The target is the epsilon subunit of bacterial F0F1 ATP synthase.

Target sequence: MDLTIYLPSGIFLESEVSKVKGESPAGAFCLLPHHIDYVVALVPSIFSYADLDGKEFYLALDNGILVKQGPEVMVAARRVVAGELGQLHREIDQMIAASAEREKINKSAVVRLEAGFLRRFMEFSHR

Starting minibinder: SPSKEELIENAEEIFVDMMQEIGIDEDDEDAFDDYFDSLFNKKNSIFVKVILLAVKRVEEQEQ

The predicted pose of the binder on its target:
């Protein structure tokens, strides 16, 4: 199973993996190579994967979208941080706090951006 | 499976946060349009393509 994690700036990670775990608004999930095709929104959380030897790696992953299509798992995420679990929990707390502060300050900006984003995104997605 | 609305809202939050971090003025429609068009007009932007793939898959399930 091939995991690729994309940031807006480019590729963060490409790895062959035996397992992926993450968290969605509906709860935690686990993907194995034979899992059916899958689409999920990601919340700020610990994201993990295992290499082919079964060694696990951990990431702090901000809001994102995950798509599994056959052997391909593709993640588009706002931010990703690698590190030790204790550090990663602090990063997640910071991600949540930062997002909440921005929303408090910029409600009118959010409304204008949502209107423009939705129109262009829907036009682009119908191509 | 998430709804199409949930995916779009998540994508909107990502892009809004990105624009605010790079200092795009929310009242400057030209700056917004230029940034947004640069993301979608780069046909090789894999980040945007993953989001579009997710939306299309959910739309097909709702049909």
């Amino acid at each position: 199973m091939d995991l690729t994690i994309y940031l807006p700036s480019g590729i963060f990670l490409e790895s062959e993996v035996s397992k992926v775990k993450g968290e969605s608004p509906a709860g935690a999930f686990c993907l194995l190579p034979h899992h059916i095709d899958y689409v999920v929104a990601l919340v700020p959380s610990i994201f993990s994967y295992a290499d082919l030897d079964g060694k696990e790696f951990y990431l702090a992953l901000d809001n994102g979208i995950l798509v599994k299509q056959g052997p391909e798992v593709m993640v588009a995420a706002r931010r990703v941080v690698a590190g030790e679990l204790g550090q990663l929990h602090r990063e997640i707390d910071q991600m949540i706090a930062a997002s909440a502060e921005r929303e408090k300050i910029n409600k009118s900006a959010v409304v204008r951006l949502e209107a423009g984003f939705l129109r262009r995104f829907m036009e682009f997605s119908h191509r | 499976s998430p709804s199409k609305e949930e995916l779009i809202e998540n994508a909107e939050e990502i892009f809004v946060d990105m624009m605010q971090e790079i200092g795009i003025d929310e009242d400057d429609e030209d700056a917004f349009d230029d940034y947004f068009d640069s993301l979608f007009n780069k046909k090789n932007s894999i980040f945007v393509k993953v989001i579009l793939l997710a939306v299309k898959r959910v739309e097909e399930q709702e049909q």

Every structure and binding outcome here comes from computation rather than experiment.

## Step 1: Positions 21 and 57

The binder's Glu21 forms salt bridges with target Arg78 and Arg102, and its Arg57 with target Asp37. Change: glutamate 21 to arginine and arginine 57 to glutamate. Predicted effect on the binder's hold: looser. No reliable complex emerges, plausibly because both reversals bring like charges together. The starting design remains the current lead.

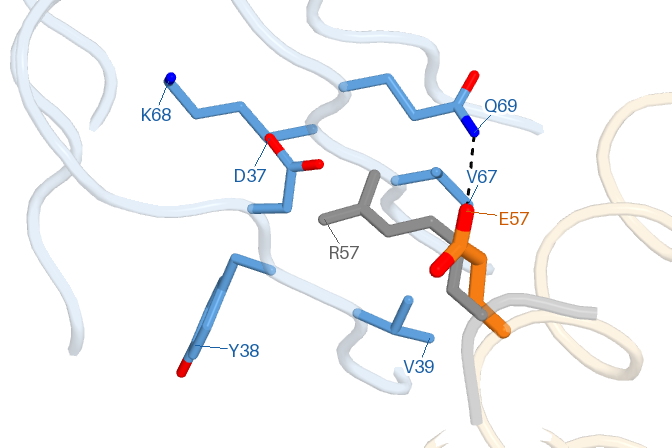
Arginine 57 to glutamate, with the old side chain gray, the new one orange, and target residues including Asp37 and Val39 blue. Throughout, dashed lines are the polar contacts of just the one model drawn; only those that persist from model to model count as bonds in the text.

## Step 2: Positions 17 and 21

Aspartate 17 to glycine and glutamate 21 to phenylalanine replace two acids that pair with target Arg78 and Arg102. This sequence is predicted to bind about as tightly as the current lead, which stays. Gly17 only grazes target Arg78 and Phe21 finds no stable partner, so these salt bridges may contribute little here.

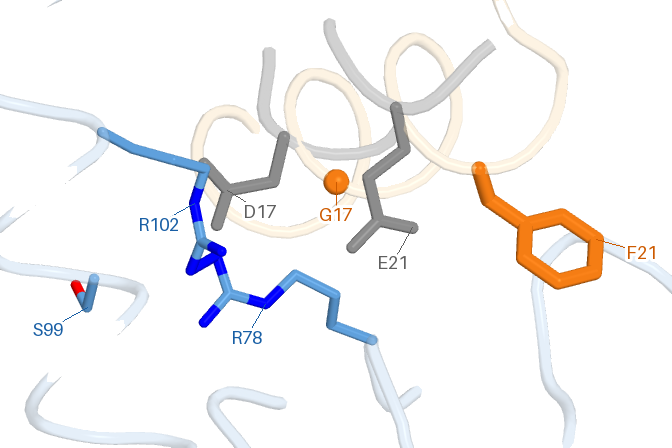
Aspartate 17 to glycine and glutamate 21 to phenylalanine, near target Arg78 and Arg102.

## Step 3: Positions 26 and 37

Glutamate 26 to aspartate shortens a loop residue touching target Ala109 and Arg112, while aspartate 37 to glutamate lengthens a partner of target Arg120. Looking at this pair, the computed verdict is neutral, and neither is kept. Glu37 also reaches target Arg119, but Asp26 leaves target Ala109 and salt bridges drop out elsewhere, perhaps cancelling the benefit.

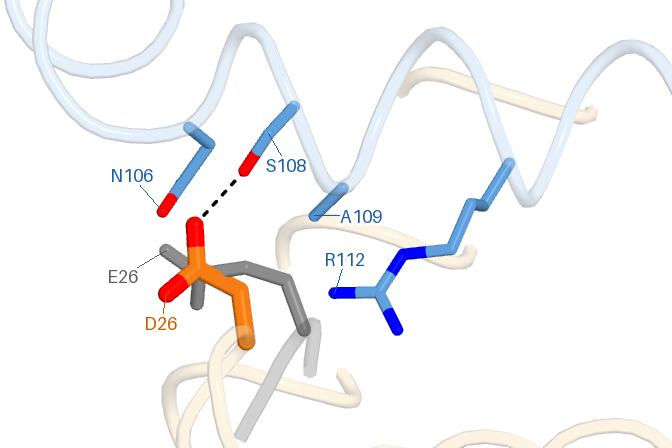
Glutamate 26 to aspartate, near target Ala109 and Arg112.

## Step 4: Positions 7, 12, 52 and 54

The replacements are leucine 7 to isoleucine, glutamate 12 to arginine, leucine 52 to valine and alanine 54 to glycine. Leu7 and Ala54 sit by target Val39 and Ile65, Glu12 by target Glu114, and Leu52 against target Phe121. The predicted binding call is a loss. The variant has no dependable placement, possibly because Val52 and Gly54 weaken the binder's third helix.

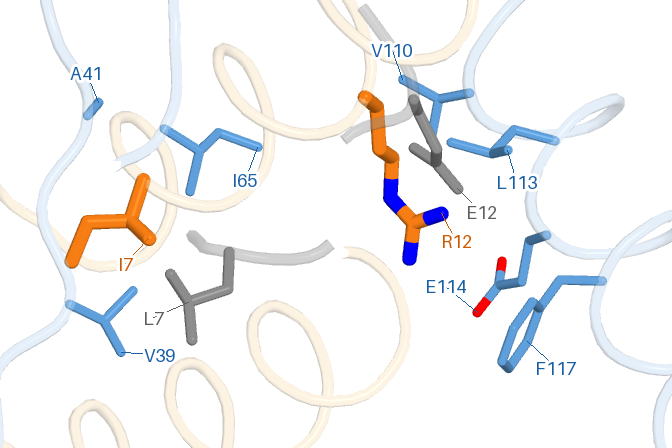
Glutamate 12 to arginine and leucine 7 to isoleucine, with target Val39, Ile65 and Glu114.

## Step 5: Positions 7 and 10

Leucine 7 to valine and asparagine 10 to glutamine alter the first helix. Leu7 rests on target Val39 and Ile65, and Asn10 hydrogen-bonds to target Asn63 and Gly64. For this variant, we'd expect binding to be much stronger than the current lead's, and it takes over.

Gln10 lies against target Ala41, Asn63 and Ile65 and hydrogen-bonds to the backbone of target Leu42 and Gly64. Val7 settles on target Val39 and Val40. Glutamine's extra carbon probably lets it span both strands, with the smaller valine perhaps making room, though neither replacement is tested alone.

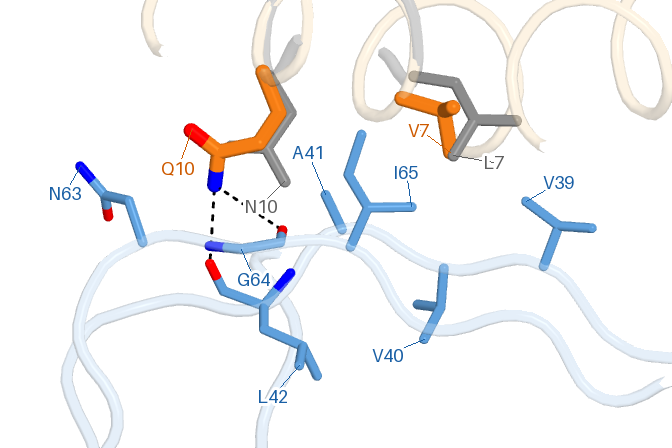
Asparagine 10 to glutamine and leucine 7 to valine, with target Val39, Leu42 and Gly64.

## Step 6: Positions 12, 26, 36 and 58

This step combines glutamate 12 to valine, glutamate 26 to lysine, phenylalanine 36 to methionine and valine 58 to isoleucine. The first three line the target helix from Ser108 to Arg120, and Val58 touches target Val39. Honestly, the modelled mutant looks like a big step backward.

Val12 adds target Val110, Lys26 loses a hydrogen bond to target Ser108, and Val7 shifts off target Val39 and Val40. Lysine beside target Arg112 may be repelled, but the contacts don't clearly explain so large a drop.

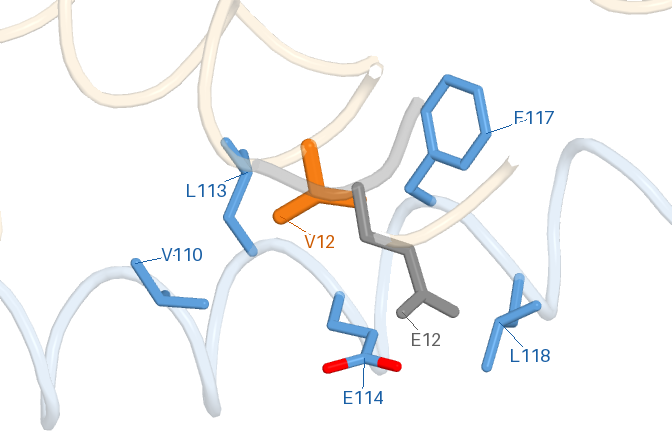
Glutamate 12 to valine, near target Val110, Glu114 and Phe117.

## Step 7: Positions 15, 17, 32 and 51

In the current lead, Phe15 and Phe32 touch the target helix, Asp17 pairs with target Arg78 and Arg102, and Ile51 meets target Ile65. Change: phenylalanine 15 to tyrosine, aspartate 17 to alanine, phenylalanine 32 to isoleucine and isoleucine 51 to phenylalanine. Predicted effect on the hold: looser. Phe51 gains target Phe121, but Ala17 cannot form salt bridges, Ile32 loses target Arg112 and Val7 shifts again. Any of these could contribute.

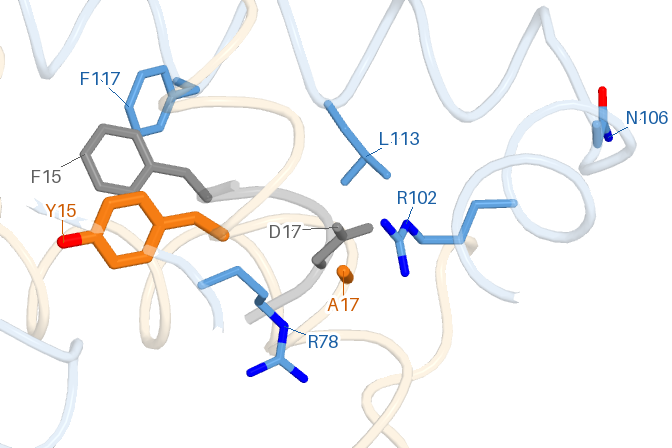
Aspartate 17 to alanine and phenylalanine 15 to tyrosine, with target Arg78, Arg102 and Phe117.

## Step 8: Positions 32 and 52

Phenylalanine 32 to tyrosine changes a contact with target Arg112 and Leu113, and leucine 52 to lysine one with target Phe121. The sequence containing both is predicted to bind far more loosely, with no convincing docking. A charge against the target's aromatic patch is a plausible cause.

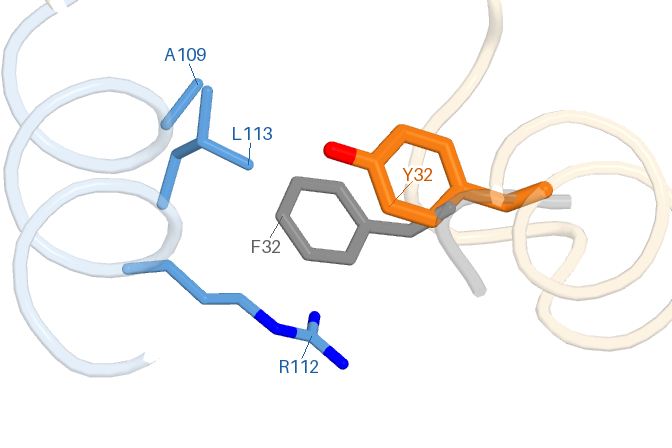
Phenylalanine 32 to tyrosine, overlaid on the earlier pose near target Arg112 and Leu113.

## Step 9: Positions 21 and 52

Glutamate 21 to aspartate shortens a partner of target Arg78, and leucine 52 to tyrosine enlarges a neighbor of target Phe121. Looking at these two, the computed verdict is strongly unfavorable. Yet Asp21 keeps its salt bridge, and Tyr52 adds a hydrogen bond to the backbone of target Ser125. Glu26 loses its bond to target Ser108, but the contacts leave this result largely unexplained.

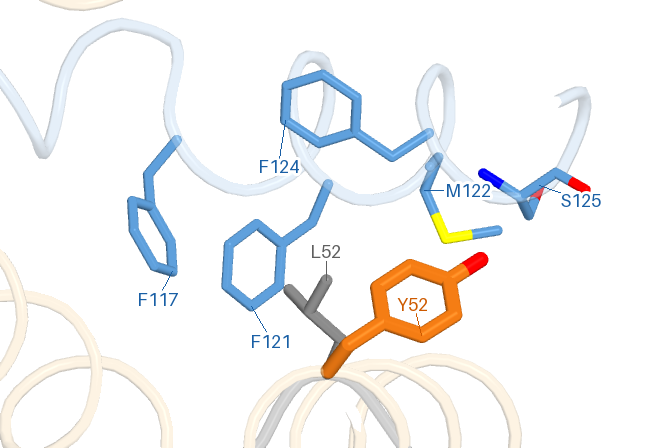
Leucine 52 to tyrosine, near target Phe121 and Ser125.

## Step 10: Positions 12 and 50

Next come glutamate 12 to glutamine and valine 50 to alanine. Glu12 lies against target Leu113, Glu114 and Phe117, and Val50 against target Tyr6, Met74 and Ala76. The predicted call is a heavy loss, without a trustworthy complex. Since glutamine should ease charge repulsion, lost nonpolar packing at position 50 seems the likelier cause.

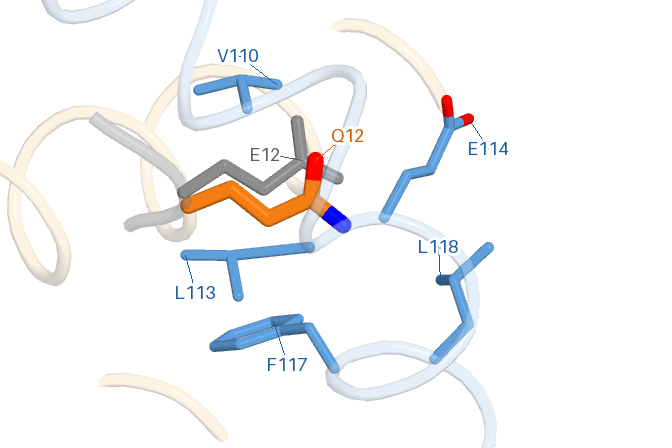
Glutamate 12 to glutamine, near target Leu113, Glu114 and Phe117.

## Step 11: Positions 20 and 44

Glutamine 20 to arginine alters a residue skimming target Asn106 and Ala109, and asparagine 44 to proline a loop residue with no lasting target contact. For this variant, we'd expect much weaker binding than the current lead's. Its position on the target is uncertain. Arg20 may repel target Arg102, or proline may distort the binder's loop.

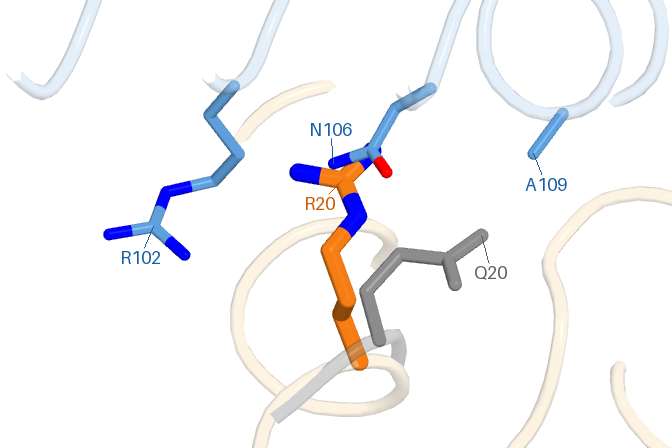
Glutamine 20 to arginine, overlaid on the earlier pose near target Arg102 and Asn106.

## Step 12: Positions 6, 14, 47 and 55

Here we have glutamate 6 to aspartate, isoleucine 14 to lysine, phenylalanine 47 to leucine and valine 55 to methionine. Phe47 covers target Tyr6, Leu7, Pro8, Ala76 and Ala77, while the others touch target Pro25, Gly64, and Phe117 with Phe121, respectively. Honestly, the prediction looks like a major setback. No clear binding mode appears, and losing Phe47's broad ring or partly burying Lys14 could be why.

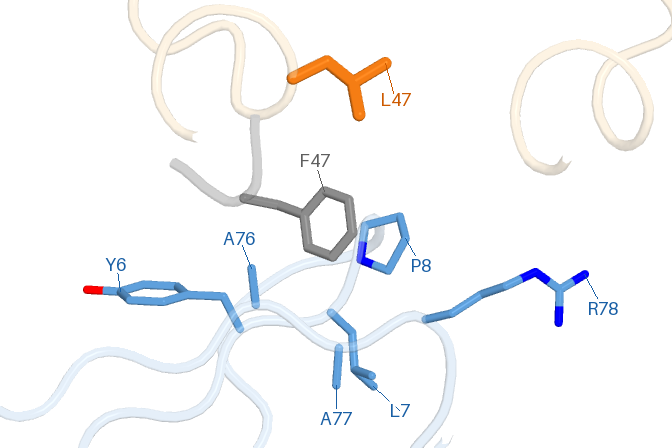
Phenylalanine 47 to leucine, overlaid on the earlier pose near target Tyr6, Pro8 and Ala76.

## Step 13: Positions 13, 21, 32 and 40

The binder's Glu13 sits near target Glu103, Glu21 pairs with target Arg78, and Phe32 and Phe40 lean on the target helix. Change: glutamate 13 to isoleucine, glutamate 21 to aspartate, phenylalanine 32 to lysine and phenylalanine 40 to valine. Modelled effect on the hold: looser. Lys32 disengages, and Val40 keeps target Phe124 but loses Phe121, suggesting that the missing aromatic bulk matters.

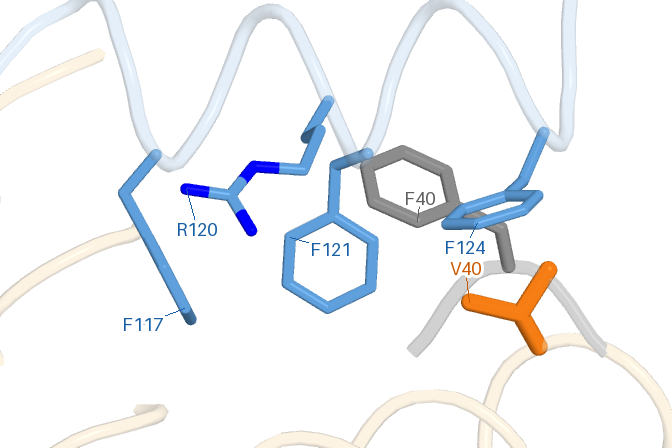
Phenylalanine 40 to valine, near target Phe121 and Phe124.

## Step 14: Positions 3 and 54

Serine 3 to threonine comes with alanine 54 to tryptophan. Both old residues brush target Val39, and Ala54 also approaches target Ile65 and Val67. This sequence is predicted to bind much more loosely and cannot be placed reliably. There is probably no room for tryptophan where alanine sits.

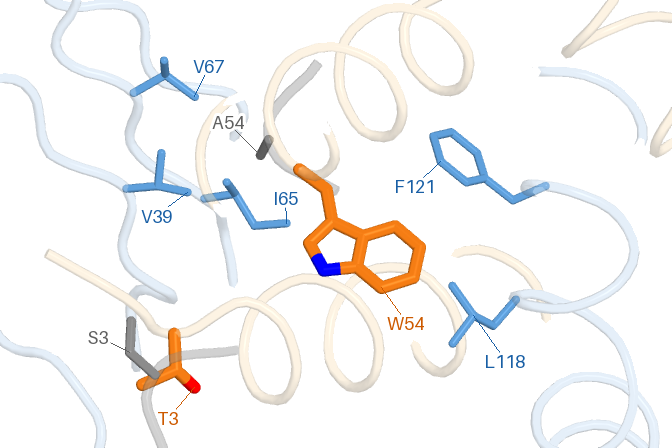
Alanine 54 to tryptophan and serine 3 to threonine, overlaid on the earlier pose near target Val39, Ile65 and Val67.

## Step 15: Positions 11, 12, 32 and 56

The replacements are alanine 11 to lysine, glutamate 12 to arginine, phenylalanine 32 to leucine and lysine 56 to glutamine. Ala11 just reaches target Ile65, and the others contact the target helix between Arg112 and Phe121. Looking at this set, the computed verdict is very unfavorable. No well-defined complex results, perhaps because Lys11 pushes a long, charged side chain into a tight nonpolar spot.

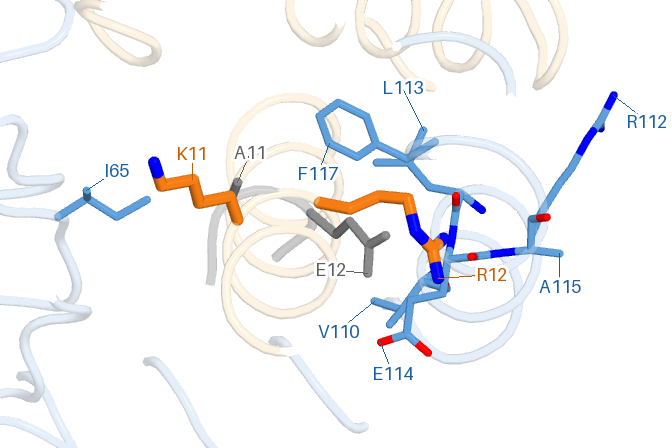
Glutamate 12 to arginine and alanine 11 to lysine, overlaid on the earlier pose near target Ile65 and Glu114.

## Step 16: Positions 12, 26, 36 and 59

This step makes glutamate 12 to isoleucine, glutamate 26 to aspartate, phenylalanine 36 to leucine and glutamate 59 to tyrosine replacements. All face the target helix, near its Glu114, Arg112, Phe117 and Leu118, respectively. The predicted binding call is a gain, and all four enter the current lead.

Ile12 covers target Val110, Leu113, Glu114 and Phe117 without the like-charge pairing. Asp26 forms a salt bridge with target Arg112, Leu36 adds target Gly116, and Tyr59 lies on target Phe121 and Met122. The benefit may be shared, since Asp26 appears in the neutral step 3, and Val12 makes the same contacts as Ile12 in the much poorer step 6.

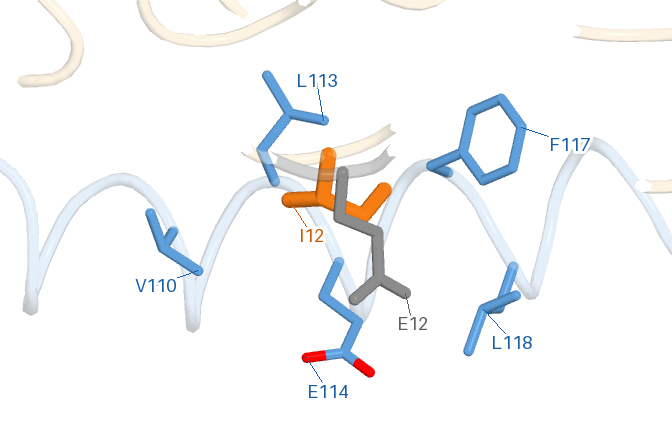
Glutamate 12 to isoleucine, near target Val110, Leu113, Glu114 and Phe117.

## Step 17: Positions 32 and 46

Phenylalanine 32 to tyrosine, beside target Arg112 and Leu113, now comes with isoleucine 46 to proline, beside target Tyr6. We'd expect binding on par with the current lead's, so neither is kept. Pro46 retains its contact, and Tyr32 hydrogen-bonds to the target backbone, perhaps offset by Asp26 losing its salt bridge. Tolerance of tyrosine here points toward Lys52 as the trouble in step 8.

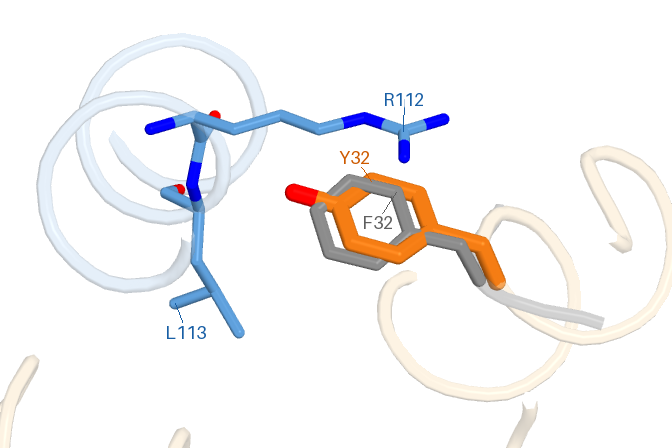
Phenylalanine 32 to tyrosine, with target Arg112 and Leu113.

## Step 18: Positions 7, 12, 13 and 59

The set is valine 7 to isoleucine, isoleucine 12 to phenylalanine, glutamate 13 to lysine and tyrosine 59 to lysine. Val7 touches target Val39 and Val40, Glu13 neighbors target Glu103, and Ile12 and Tyr59 rest on the target helix. Honestly, the modelled mutant looks like a step backward. Lys13 gains a salt bridge with target Glu103, but Phe12 loses target Val110 and Lys59 loses target Met122. The lost packing seems to outweigh the new charge pair.

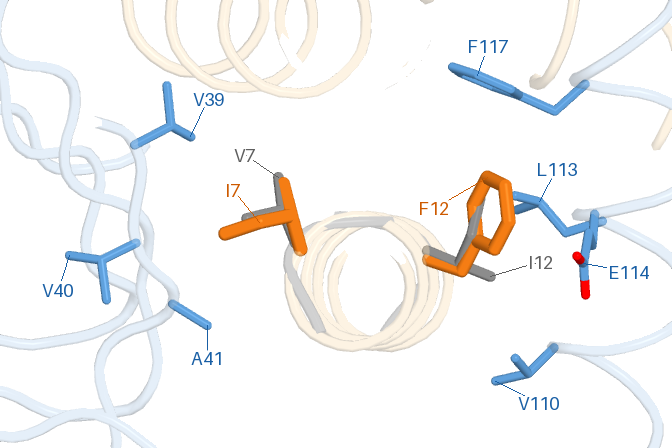
Isoleucine 12 to phenylalanine and valine 7 to isoleucine, with target Val39, Val110 and Phe117.

## Step 19: Positions 10 and 36

The binder's Gln10 hydrogen-bonds to target Leu42 and Asn63, and Leu36 sits among target Leu113, Gly116, Phe117 and Arg120. Change: glutamine 10 to valine and leucine 36 to phenylalanine. Predicted effect on the hold: looser. Val10 preserves the packing but cannot make those hydrogen bonds, and Phe36 loses target Phe117. Both may contribute.

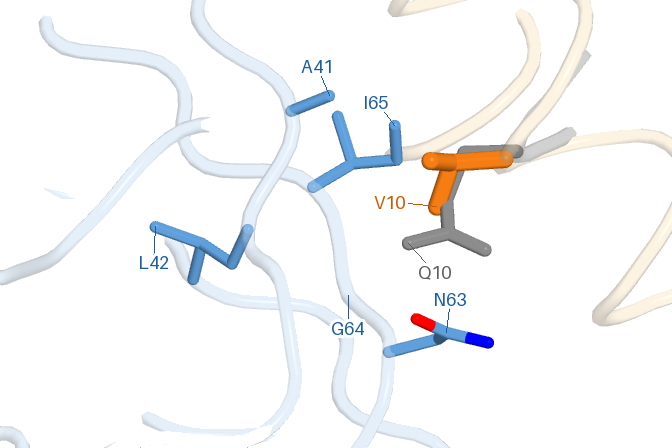
Glutamine 10 to valine, near target Leu42, Asn63 and Gly64.

## What the predictions favor

The best design comes from step 16 and is predicted to bind far better than the start. It carries Val7 and Gln10 from step 5, plus Ile12, Asp26, Leu36 and Tyr59.

Final sequence: SPSKEEVIEQAIEIFVDMMQEIGIDDDDEDAFDDYLDSLFNKKNSIFVKVILLAVKRVYEQEQ

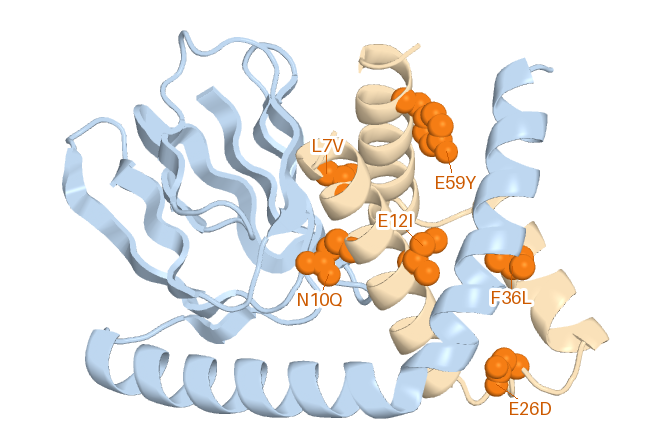
The final complex, with the target pale blue, the binder pale orange and side chains that differ from the start as orange spheres.

Against the target's strands, the predictions favor a compact nonpolar residue at binder position 7 together with a glutamine at 10 that reaches the backbone. The best design also keeps aromatic Phe47, nonpolar Val50 and small Ala54 there.

Along the target helix from Val110 to Phe124, they favor broad hydrophobic cover: aliphatic Ile12 and Leu36, with aromatic rings at binder positions 32, 40 and 59. Around the edges, binder acids at 17, 21, 26, 33 and 37 meet target arginines, and Arg57 meets target Asp37, although the acids at 17 and 21 look dispensable in the starting design.

The predictions argue against reversing the charges at binder positions 21 and 57, putting lysine at nonpolar sites such as 11, 14, 32 and 52, shrinking 40, 47 or 50, and crowding 54. Every step changes several residues, so each single-position preference remains an inference.